# Sequential Substitutions in a Nanobody Against tRNA-Specific Adenosine Deaminase 2

The target is tRNA-specific adenosine deaminase 2 from Neoptera, and the binder is a nanobody; residues are numbered sequentially along each chain as shown.

Target sequence: MNVNEWMNVALEKATEALNAGEVPVGCLFVYENEIIASGRNTVNETKNATRHAELNCIDDVLEYCKDKGIDYHKVFENIDVIVTVEPCIMCAAALHQLKIRSIVYGCQNDRFGGCKSVFDVTKIYDYKISITGSVRGDDAMQLLKDFYKGTNPNAPASKVKKGRKKKVESDVG
Starting binder sequence: DVQLQESGGGLVQAGGSLRLSCAASGSILLFDAMGWWRQAPGKEREFVARIKPGNRTKLADSVKGRFTISIDSAENTLALQMNRLKPEDTAVYYCFARRGGDYWGQGTQVTVSS

Predicted complex (target, then binder):
Amino acid sequence: MNVNEWMNVALEKATEALNAGEVPVGCLFVYENEIIASGRNTVNETKNATRHAELNCIDDVLEYCKDKGIDYHKVFENIDVIVTVEPCIMCAAALHQLKIRSIVYGCQNDRFGGCKSVFDVTKIYDYKISITGSVRGDDAMQLLKDFYKGTNPNAPASKVKKGRKKKVESDVG
Amino acid sequence: DVQLQESGGGLVQAGGSLRLSCAASGSILLFDAMGWWRQAPGKEREFVARIKPGNRTKLADSVKGRFTISIDSAENTLALQMNRLKPEDTAVYYCFARRGGDYWGQGTQVTVSS
């Protein structure tokens, strides 16, 4: 699957975030040409400012490594990250510390971007990540515009979860 | 919203096999989890199997070694291969998906005769 096809999949996840009242960022962690984690922003849903798409994916990959009994350092070193918006400084730093193989992003993050726009985190680390931007950048930017244009100051954060049985959660987890 | 459509249910003799399929709207690669639950008459819906990205599978103890859960990304379907079926496996089988929220199919009947 080529980079544009991967970005199409990430944009679907970003649209899911938009529909859930979240900043529309979607992220894929690809390992051996397979998606092993996908994530979106869940900041409002969880009331946790660290729940960006990239960090949610990192948590999922850690779970994947635990389930498979694999050293997570070796898995992260062979991960390509596909994300619709330039990772913020926090997420970019986390990805560099994990020594991931590559980052492909859609549009720039002019406010908090950690790969180019605000601060280039690569200038701090010896480890070099291959970084490519502007892949489907217009589509990614349009989702952001739709979110901020449609955002009502009184819009609901995350919906209250009702009726979800604890048994279903245990079995899925 | 995610739409799920089960198929492959039916009548089979004990010891036989069936393969259930679940077609999903949208890319199955983006689901946080997919799986199968079943409900026999007069009983609560019970877990059968689930799969997460990276082929991370979990099966109920009652079906381990007999059932296999898999994803076919090319066909965008979830499958449940059921071998060595027993009368106790008789139930309506429901496809489940988690993608932002939880979604259920309408169910497909599996009947295992002795």
């Amino acid at each position: 699957m080529n980079v544009n096809e991967w970005m199409n999949v990430a944009l679907e996840k970003a649209t899911e975030a938009l529909n859930a009242g979240e900043v529309p960022v979607g992220c894929l962690f690809v390992y051996e040409n397979e998606i092993i984690a996908s994530g979106r922003n869940t900041v409002n849903e969880t009331k946790n400012a660290t729940r960006h798409a990239e960090l949610n994916c990192i948590d999922d990959v850690l779970e994947y490594c635990k389930d498979k009994g694999i050293d997570y350092h070796k898995v992260f070193e062979n991960i390509d990250v596909i994300v619709t918006v330039e990772p913020c400084i926090m997420c970019a730093a986390a990805l560099h510390q994990l020594k991931i193989r590559s980052i492909v992003y859609g549009c720039q993050n002019d406010r908090f971007g950690g790969c180019k726009s605000v601060f280039d985190v690569t200038k701090i680390y010896d480890y070099k990540i291959s970084i490519t931007g502007s892949v489907r950048g217009d589509d990614a930017m349009q989702l952001l515009k739709d979110f901020y244009k449609g955002t009502n100051p009184n819009a609901p954060a995350s919906k209250v979860k009702k009726g979800r049985k604890k048994k279903v959660e245990s079995d899925v987890g | 919203d995610v739409q799920l459509q089960e198929s492959g249910g039916g009548l089979v003799q004990a010891g036989g096999s069936l393969r259930l399929s679940c077609a999903a709207s949208g890319s199955i690669l983006l689901f946080d989890a997919m799986g199968w639950w079943r409900q026999a008459p007069g009983k609560e819906r019970e877990f059968v199997a689930r799969i997460k990205p990276g082929n991370r599978t979990k099966l109920a103890d009652s079906v381990k070694g007999r059932f296999t859960i898999s994803i076919d990304s090319a066909e965008n379907t979830l499958a449940l291969q059921m071998n060595r079926l027993k009368p106790e496996d008789t139930a309506v089988y429901y496809c489940f998906a988690r993608r932002g929220g939880d979604y259920w199919g309408q169910g497909t009947q599996v009947t295992v005769s002795s």

Every structure and every change in binding described here was computed, not measured in a laboratory.

Trial 1. The sequence containing leucine 30 to glutamate (CDR1), arginine 56 to threonine (CDR2) and arginine 99 to tryptophan (CDR3) was predicted to bind the target far more loosely, so the starting design remained the incumbent. There, the binder's Leu30 packed on target Val9, Glu12 and Lys13, and its backbone hydrogen-bonded to Lys13. Arg56 formed salt bridges with target Glu63 and Asp67 and lay against Tyr64, while Arg99 paired with Glu16. The variant gave no reliable model of the complex. Loss of two positive charges facing target acids probably contributed, but the three substitutions cannot be separated.

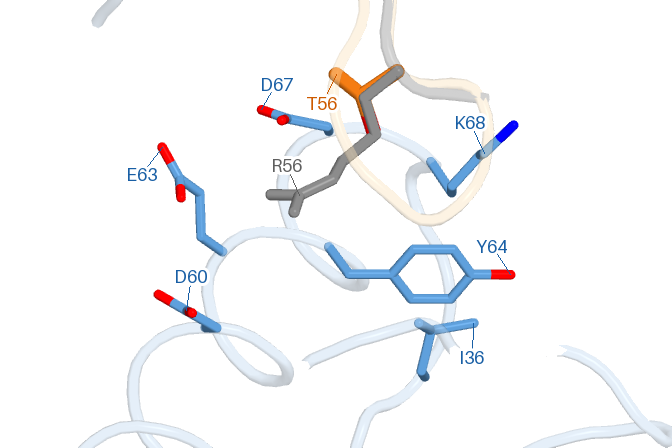
Threonine (orange) replaces the binder's gray arginine 56, laid onto the earlier design's pose, near target residues Asp60, Glu63, Tyr64 and Asp67 (blue). Throughout, dashed lines are the polar contacts of just the one model drawn; some don't hold up in repeat predictions, and the text doesn't count them.

Trial 2. Leucine 30 to valine (CDR1) with arginine 99 to lysine (CDR3) — predicted call: better. Both substitutions were carried forward. Val30 still packed on target Val9, Glu12 and Lys13, though without the backbone hydrogen bond to Lys13. Lys99 made only marginal contact with Glu12 and Glu16, in place of the arginine's salt bridge. Elsewhere, the binder's Leu29 reached target Met1, the Asn55 backbone bonded to Lys68, and the Arg56 side chain bonded to the backbone of Ile36 while giving up its salt bridge with Asp67. These new contacts may account for the gain, but the pair was not tested separately.

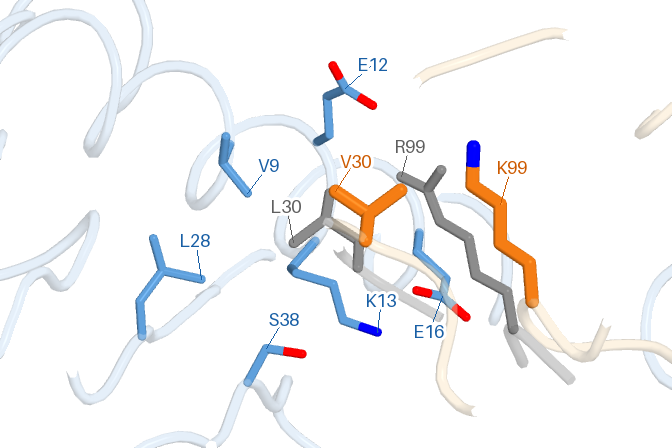
Valine 30 and lysine 99 of the binder are shown near target residues Val9, Glu12, Lys13 and Glu16.

Trial 3. The combined aspartate 32 to glutamate (CDR1), arginine 56 to leucine (CDR2) and glycine 100 to lysine (CDR3) mutation was predicted to compromise affinity for the target severely, and the incumbent stayed. In it, the binder's Asp32 formed a salt bridge with target Lys13, Arg56 paired with Asp60 and packed on Tyr64, and the Gly100 backbone bonded to Glu16 and Arg164. The model of the variant was too uncertain to show what replaced these contacts. Leucine cannot pair with an acid, which may be part of the cause, but the trial does not isolate it.

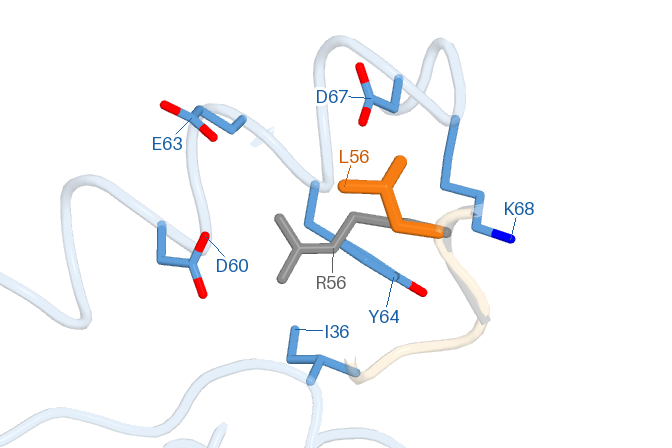
Leucine replaces the binder's arginine 56, laid onto the earlier design's pose, near target residues Ile36, Asp60, Glu63 and Tyr64.

Trial 4. Benchmarked against the incumbent, the aspartate 102 to arginine variant (CDR3) ranked lower for predicted binding and was set aside. Asp102 had packed on target Arg164 and formed a salt bridge with it. Arg102 instead packed on Gly173 and hydrogen-bonded to its backbone through the side chain. The binder's Arg50 gained a salt bridge with target Asp171 but lost its bond to the Val172 backbone, and the Asn55 backbone lost its bond to Lys68. The likely reason is charge: an attraction to Arg164 was removed, and the new contacts did not make up for it.

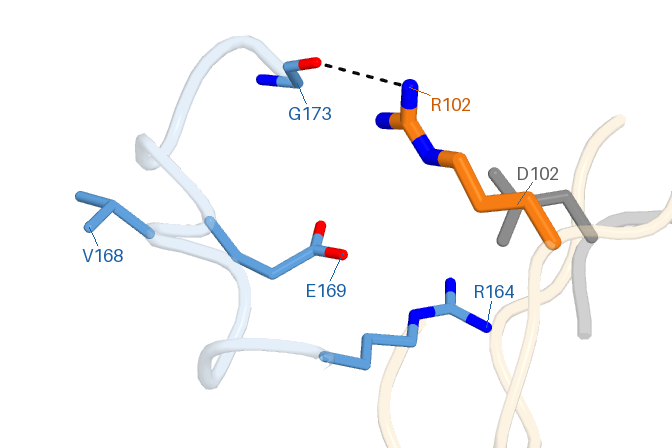
Arginine replaces the binder's aspartate 102 near target residues Arg164, Val168, Glu169 and Gly173.

Trial 5. When introduced into this binder together, proline 53 to glutamate (CDR2) and phenylalanine 96 to tyrosine (CDR3) were predicted to impair binding to the target greatly, so neither was kept. Pro53 had packed on target Ile36, and Phe96 on Val168 and Val172. No trustworthy arrangement of the variant emerged. Both substitutions add polarity where the binder had met hydrophobic side chains, which may explain the result, though not which of the two mattered more.

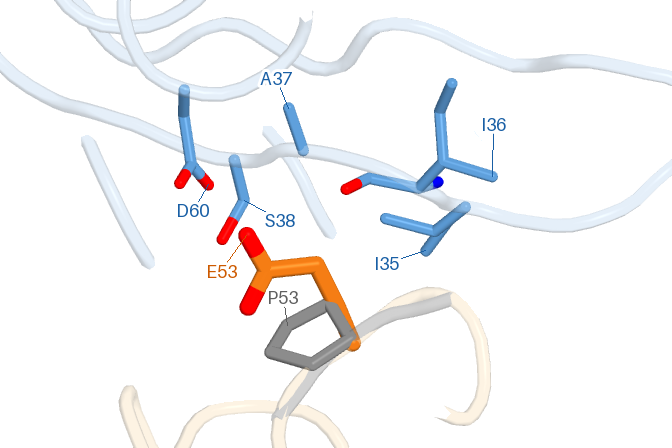
Glutamate replaces the binder's proline 53, laid onto the earlier design's pose, near target residues Ile35, Ile36, Ala37 and Ser38.

Trial 6. Here is the call for valine 30 to alanine (CDR1), lysine 99 to serine and glycine 100 to serine (both CDR3): predicted binding was up, and all three entered the incumbent. Ala30 kept its packing on target Lys13 and regained a backbone hydrogen bond to it, but no longer packed on Val9 or Glu12. Ser99 and Ser100 only grazed the target, chiefly around Glu16, Arg40 and Arg164, and the backbone bonds of Gly100 were gone. The Ser27 backbone gained a bond to Glu12. The smaller side chains may have allowed a better fit at CDR1, but the contacts do not settle which substitution helped.

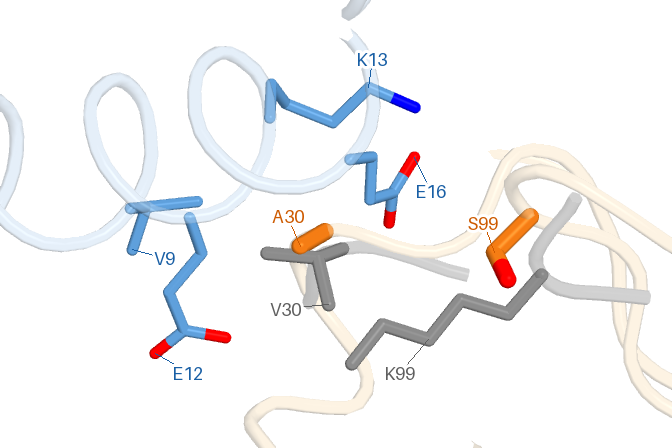
Alanine 30 and serine 99 of the binder are shown near target residues Val9, Glu12, Lys13 and Glu16.

Trial 7. The sequence containing arginine 56 to valine (CDR2) and glycine 101 to serine (CDR3) was predicted to bind the target far more loosely; the incumbent was unchanged. Its Arg56 had formed salt bridges with target Asp60 and Glu63, bonded through its side chain to the backbone of Ile36 and Asp60, and packed on Tyr64 and Asp67. Val56 kept only the packing. Gly101 had touched the target lightly, and Ser101 had no lasting contact. The missing charge at position 56 is the likelier cause, though the substitutions were tested together.

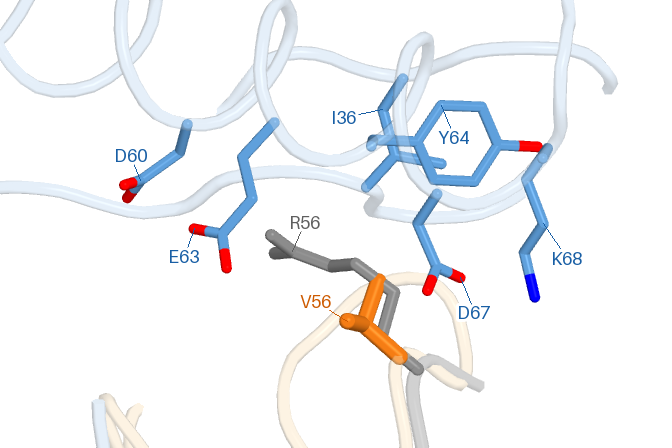
Valine replaces the binder's arginine 56 near target residues Asp60, Glu63, Tyr64 and Asp67.

Trial 8. Glycine 54 to asparagine, arginine 56 to serine (both CDR2) and serine 100 to aspartate (CDR3) — predicted call: much worse. The incumbent stayed. The backbone of its Gly54 had bonded to target Ile35 and Lys68, Arg56 had held Asp60 and Glu63, and Ser100 had lightly touched a group including Glu16. The variant's placement on the target could not be modelled with confidence. Serine lacks the charge to pair with the acids, and aspartate adds a negative charge near Glu16; either could have contributed.

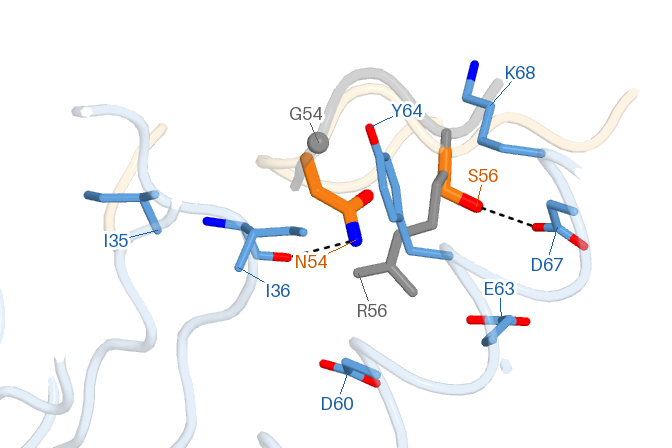
Asparagine 54 and serine 56 of the binder are shown near target residues Ile35, Asp60, Glu63 and Lys68.

Trial 9. The combined serine 27 to lysine (CDR1), asparagine 55 to leucine and arginine 56 to methionine (both CDR2) mutation was predicted to compromise affinity for the target heavily, and it was not carried forward. Lys27 packed on target Glu12 where the Ser27 backbone had bonded to it. Leu55 made only fleeting contact, losing the backbone bond to Lys68. Met56 packed on Asp60, Glu63 and Tyr64 but formed none of the arginine's salt bridges. A new salt bridge between the binder's Asp32 and target Arg40 did not compensate. Methionine matches arginine in reach but not in charge, which plausibly explains part of the loss.

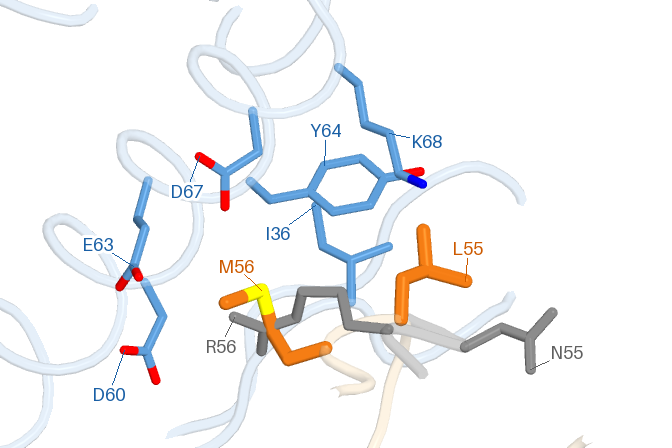
Leucine 55 and methionine 56 of the binder are shown near target residues Ile36, Asp60, Glu63 and Tyr64.

Trial 10. Benchmarked against the incumbent, the variant with arginine 56 to threonine (CDR2) and aspartate 102 to threonine (CDR3) ranked far lower for predicted binding and was dropped. Arg56 had paired with target Asp60 and Glu63, and Asp102 with Arg164. The predicted complex was too unsettled to read new contacts from. Threonine is uncharged, so both sites lost the means to form a salt bridge, a probable but undivided cause.

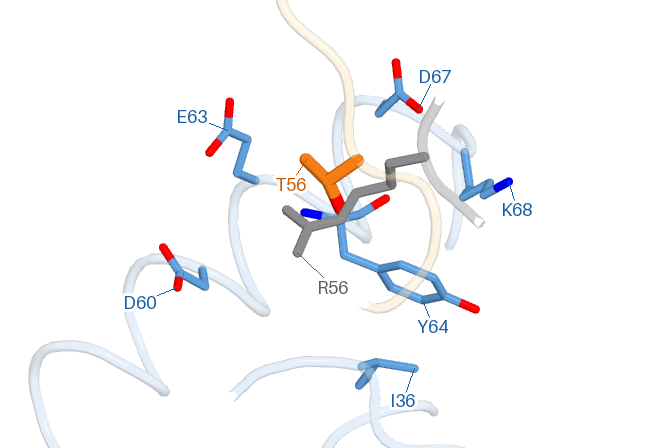
Threonine replaces the binder's arginine 56 near target residues Ile36, Asp60, Glu63 and Asp67.

Trial 11. When introduced into this binder, proline 53 to leucine (CDR2) was predicted to improve binding to the target, and it joined the incumbent. Pro53 had packed on target Ile36 alone; Leu53 packed on Ile35, Ile36, Ala37 and Ser38. The neighbouring Gly54 lost its backbone bond to Ile35 but kept the one to Lys68. As the only substitution made, leucine can be credited with the gain, probably because its larger hydrophobic side chain covers more of this mostly hydrophobic strand.

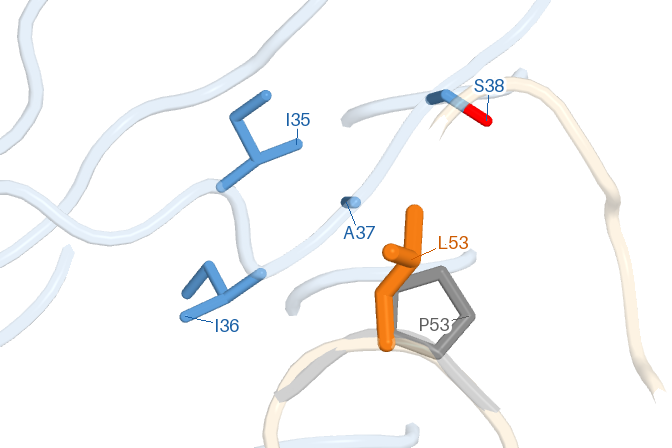
Leucine replaces the binder's proline 53 near target residues Ile35, Ile36, Ala37 and Ser38.

Trial 12. Here is the call for arginine 56 to proline (CDR2): predicted binding was sharply down, and the incumbent stayed. Arg56 had supplied salt bridges to target Asp60 and Glu63, side-chain bonds to the backbone of Ile36 and Asp60, and packing on Tyr64 and Asp67. With proline, no dependable pose was found. This trial changed position 56 alone, so the loss belongs to that substitution, most likely because proline carries no charge to offer the acids.

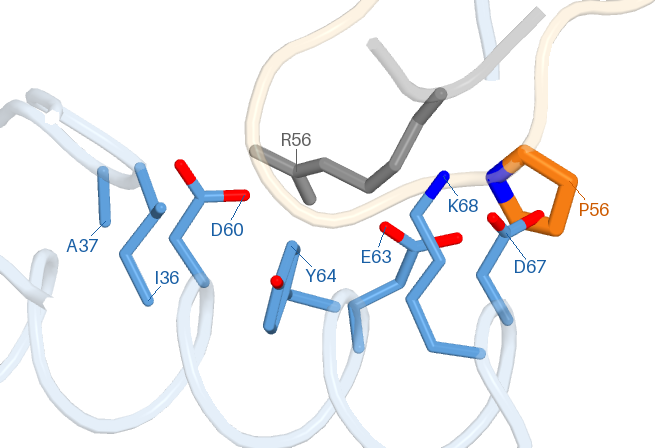
Proline replaces the binder's arginine 56, laid onto the earlier design's pose, near target residues Asp60, Glu63, Tyr64 and Asp67.

Trial 13. The sequence containing glycine 54 to asparagine (CDR2), arginine 98 to asparagine and serine 100 to asparagine (both CDR3) was predicted to bind the target far more loosely and was rejected. In the incumbent, the Gly54 backbone bonded to target Lys68, Arg98 formed a salt bridge with Glu169 and packed on Val172, and Ser100 packed on Glu16. The variant's binding mode could not be predicted reliably. Removing the charge of Arg98 may have weakened the hold on Glu169, but the shares of the three remain unknown.

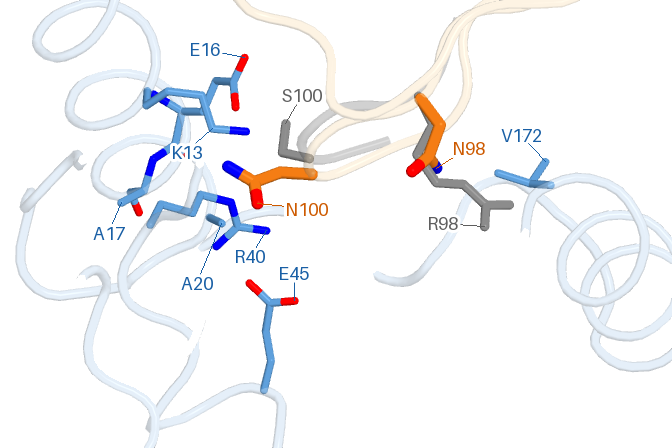
Asparagines 98 and 100 of the binder, laid onto the earlier design's pose, are shown near target residues Lys13, Glu16, Arg40 and Val172.

Trial 14. Lysine 58 to aspartate (CDR2) — predicted call: worse. The incumbent was kept. The Lys58 side chain had hydrogen-bonded to the backbone of target Ser170; Asp58 held no lasting contact. The pose shifted, and the binder's Trp37, Phe47 and Arg50 each lost a contact with target Asp171 or Val172, while Lys52 gained a salt bridge with Asp60. A negative charge probably suits this site poorly, with Glu169 and Asp171 flanking Ser170.

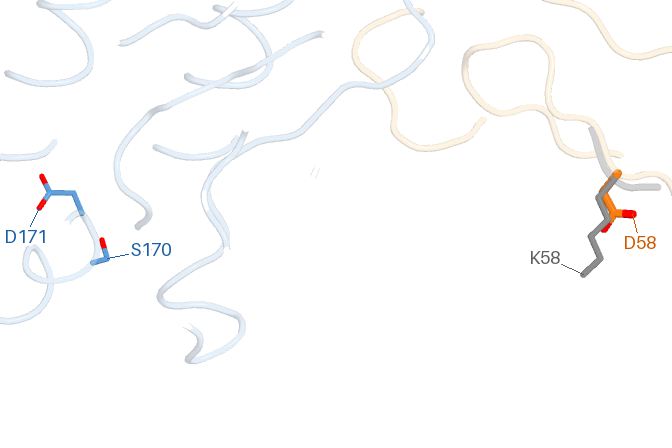
Aspartate replaces the binder's lysine 58 near target residues Ser170 and Asp171.

Trial 15. The glycine 54 to leucine mutation (CDR2) was predicted to compromise affinity for the target severely, and the incumbent stood. Leu54 packed on target Ile36 and Tyr64, but the Gly54 backbone bond to Lys68 disappeared. So did the neighbouring Asn55 backbone bond to Lys68, the salt bridge between the binder's Lys52 and target Glu63, and Leu53's packing on Ile35. The bulk of leucine probably disturbed the surrounding loop, costing more than its new packing returned.

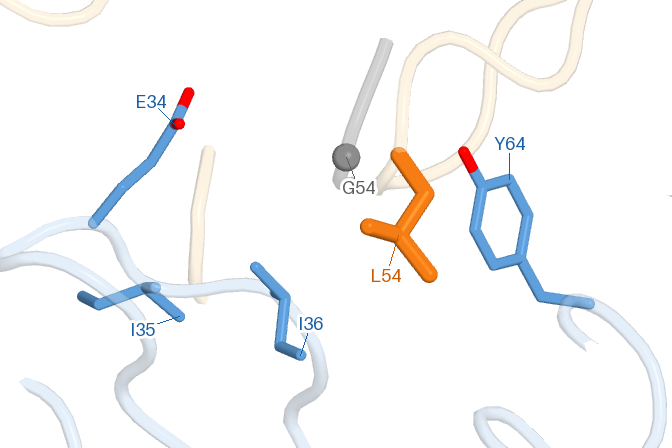
Leucine replaces the binder's glycine 54 near target residues Glu34, Ile35, Ile36 and Tyr64.

The overall best was the incumbent set in trial 11, which carries alanine 30, leucine 53, serine 99 and serine 100 and was predicted to bind far better than the starting design.

Final binder sequence: DVQLQESGGGLVQAGGSLRLSCAASGSILAFDAMGWWRQAPGKEREFVARIKLGNRTKLADSVKGRFTISIDSAENTLALQMNRLKPEDTAVYYCFARSSGDYWGQGTQVTVSS

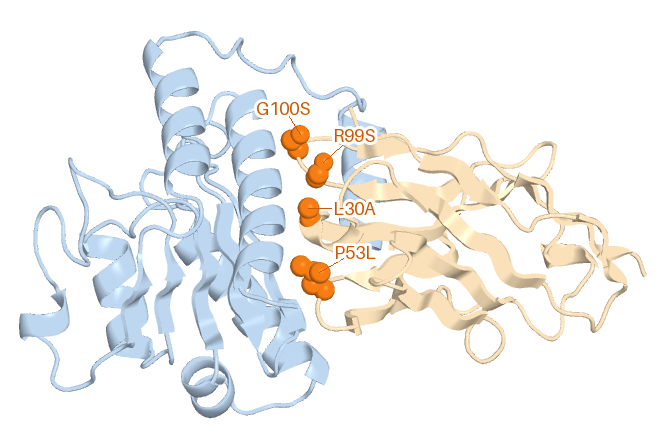
The whole final complex shows the target in pale blue and the binder in pale orange, with the side chains that differ from the start as orange spheres.

What this target wants from a binder, as far as the predictions show, is positive charge toward its acids, a hydrophobic side chain on its strand, and little bulk where the CDR2 loop turns. Position 56 carries the clearest lesson. The predictions favor arginine there, facing target Asp60 and Glu63; threonine, leucine, valine, serine, methionine and proline all appeared in much weaker variants, although only proline was tested alone. Position 53 favors leucine against Ile35 to Ser38, while glutamate there failed alongside another substitution. Position 54 favors glycine: leucine alone was costly, and asparagine appeared only in failed combinations.

Lysine is favored over aspartate at position 58, near the target's acidic tail, and aspartate over arginine at 102, opposite Arg164. At position 30, valine and then alanine came through in improved combinations. Serine did so at 99 and 100, where contact is light, so their separate value is unproven. Arg98 and Phe96 appear useful against Glu169 and the valines at 168 and 172, but neither was tested alone. Above all, the predictions advise against removing the positive charge at position 56, crowding position 54, or placing negative charge beside the target's acids.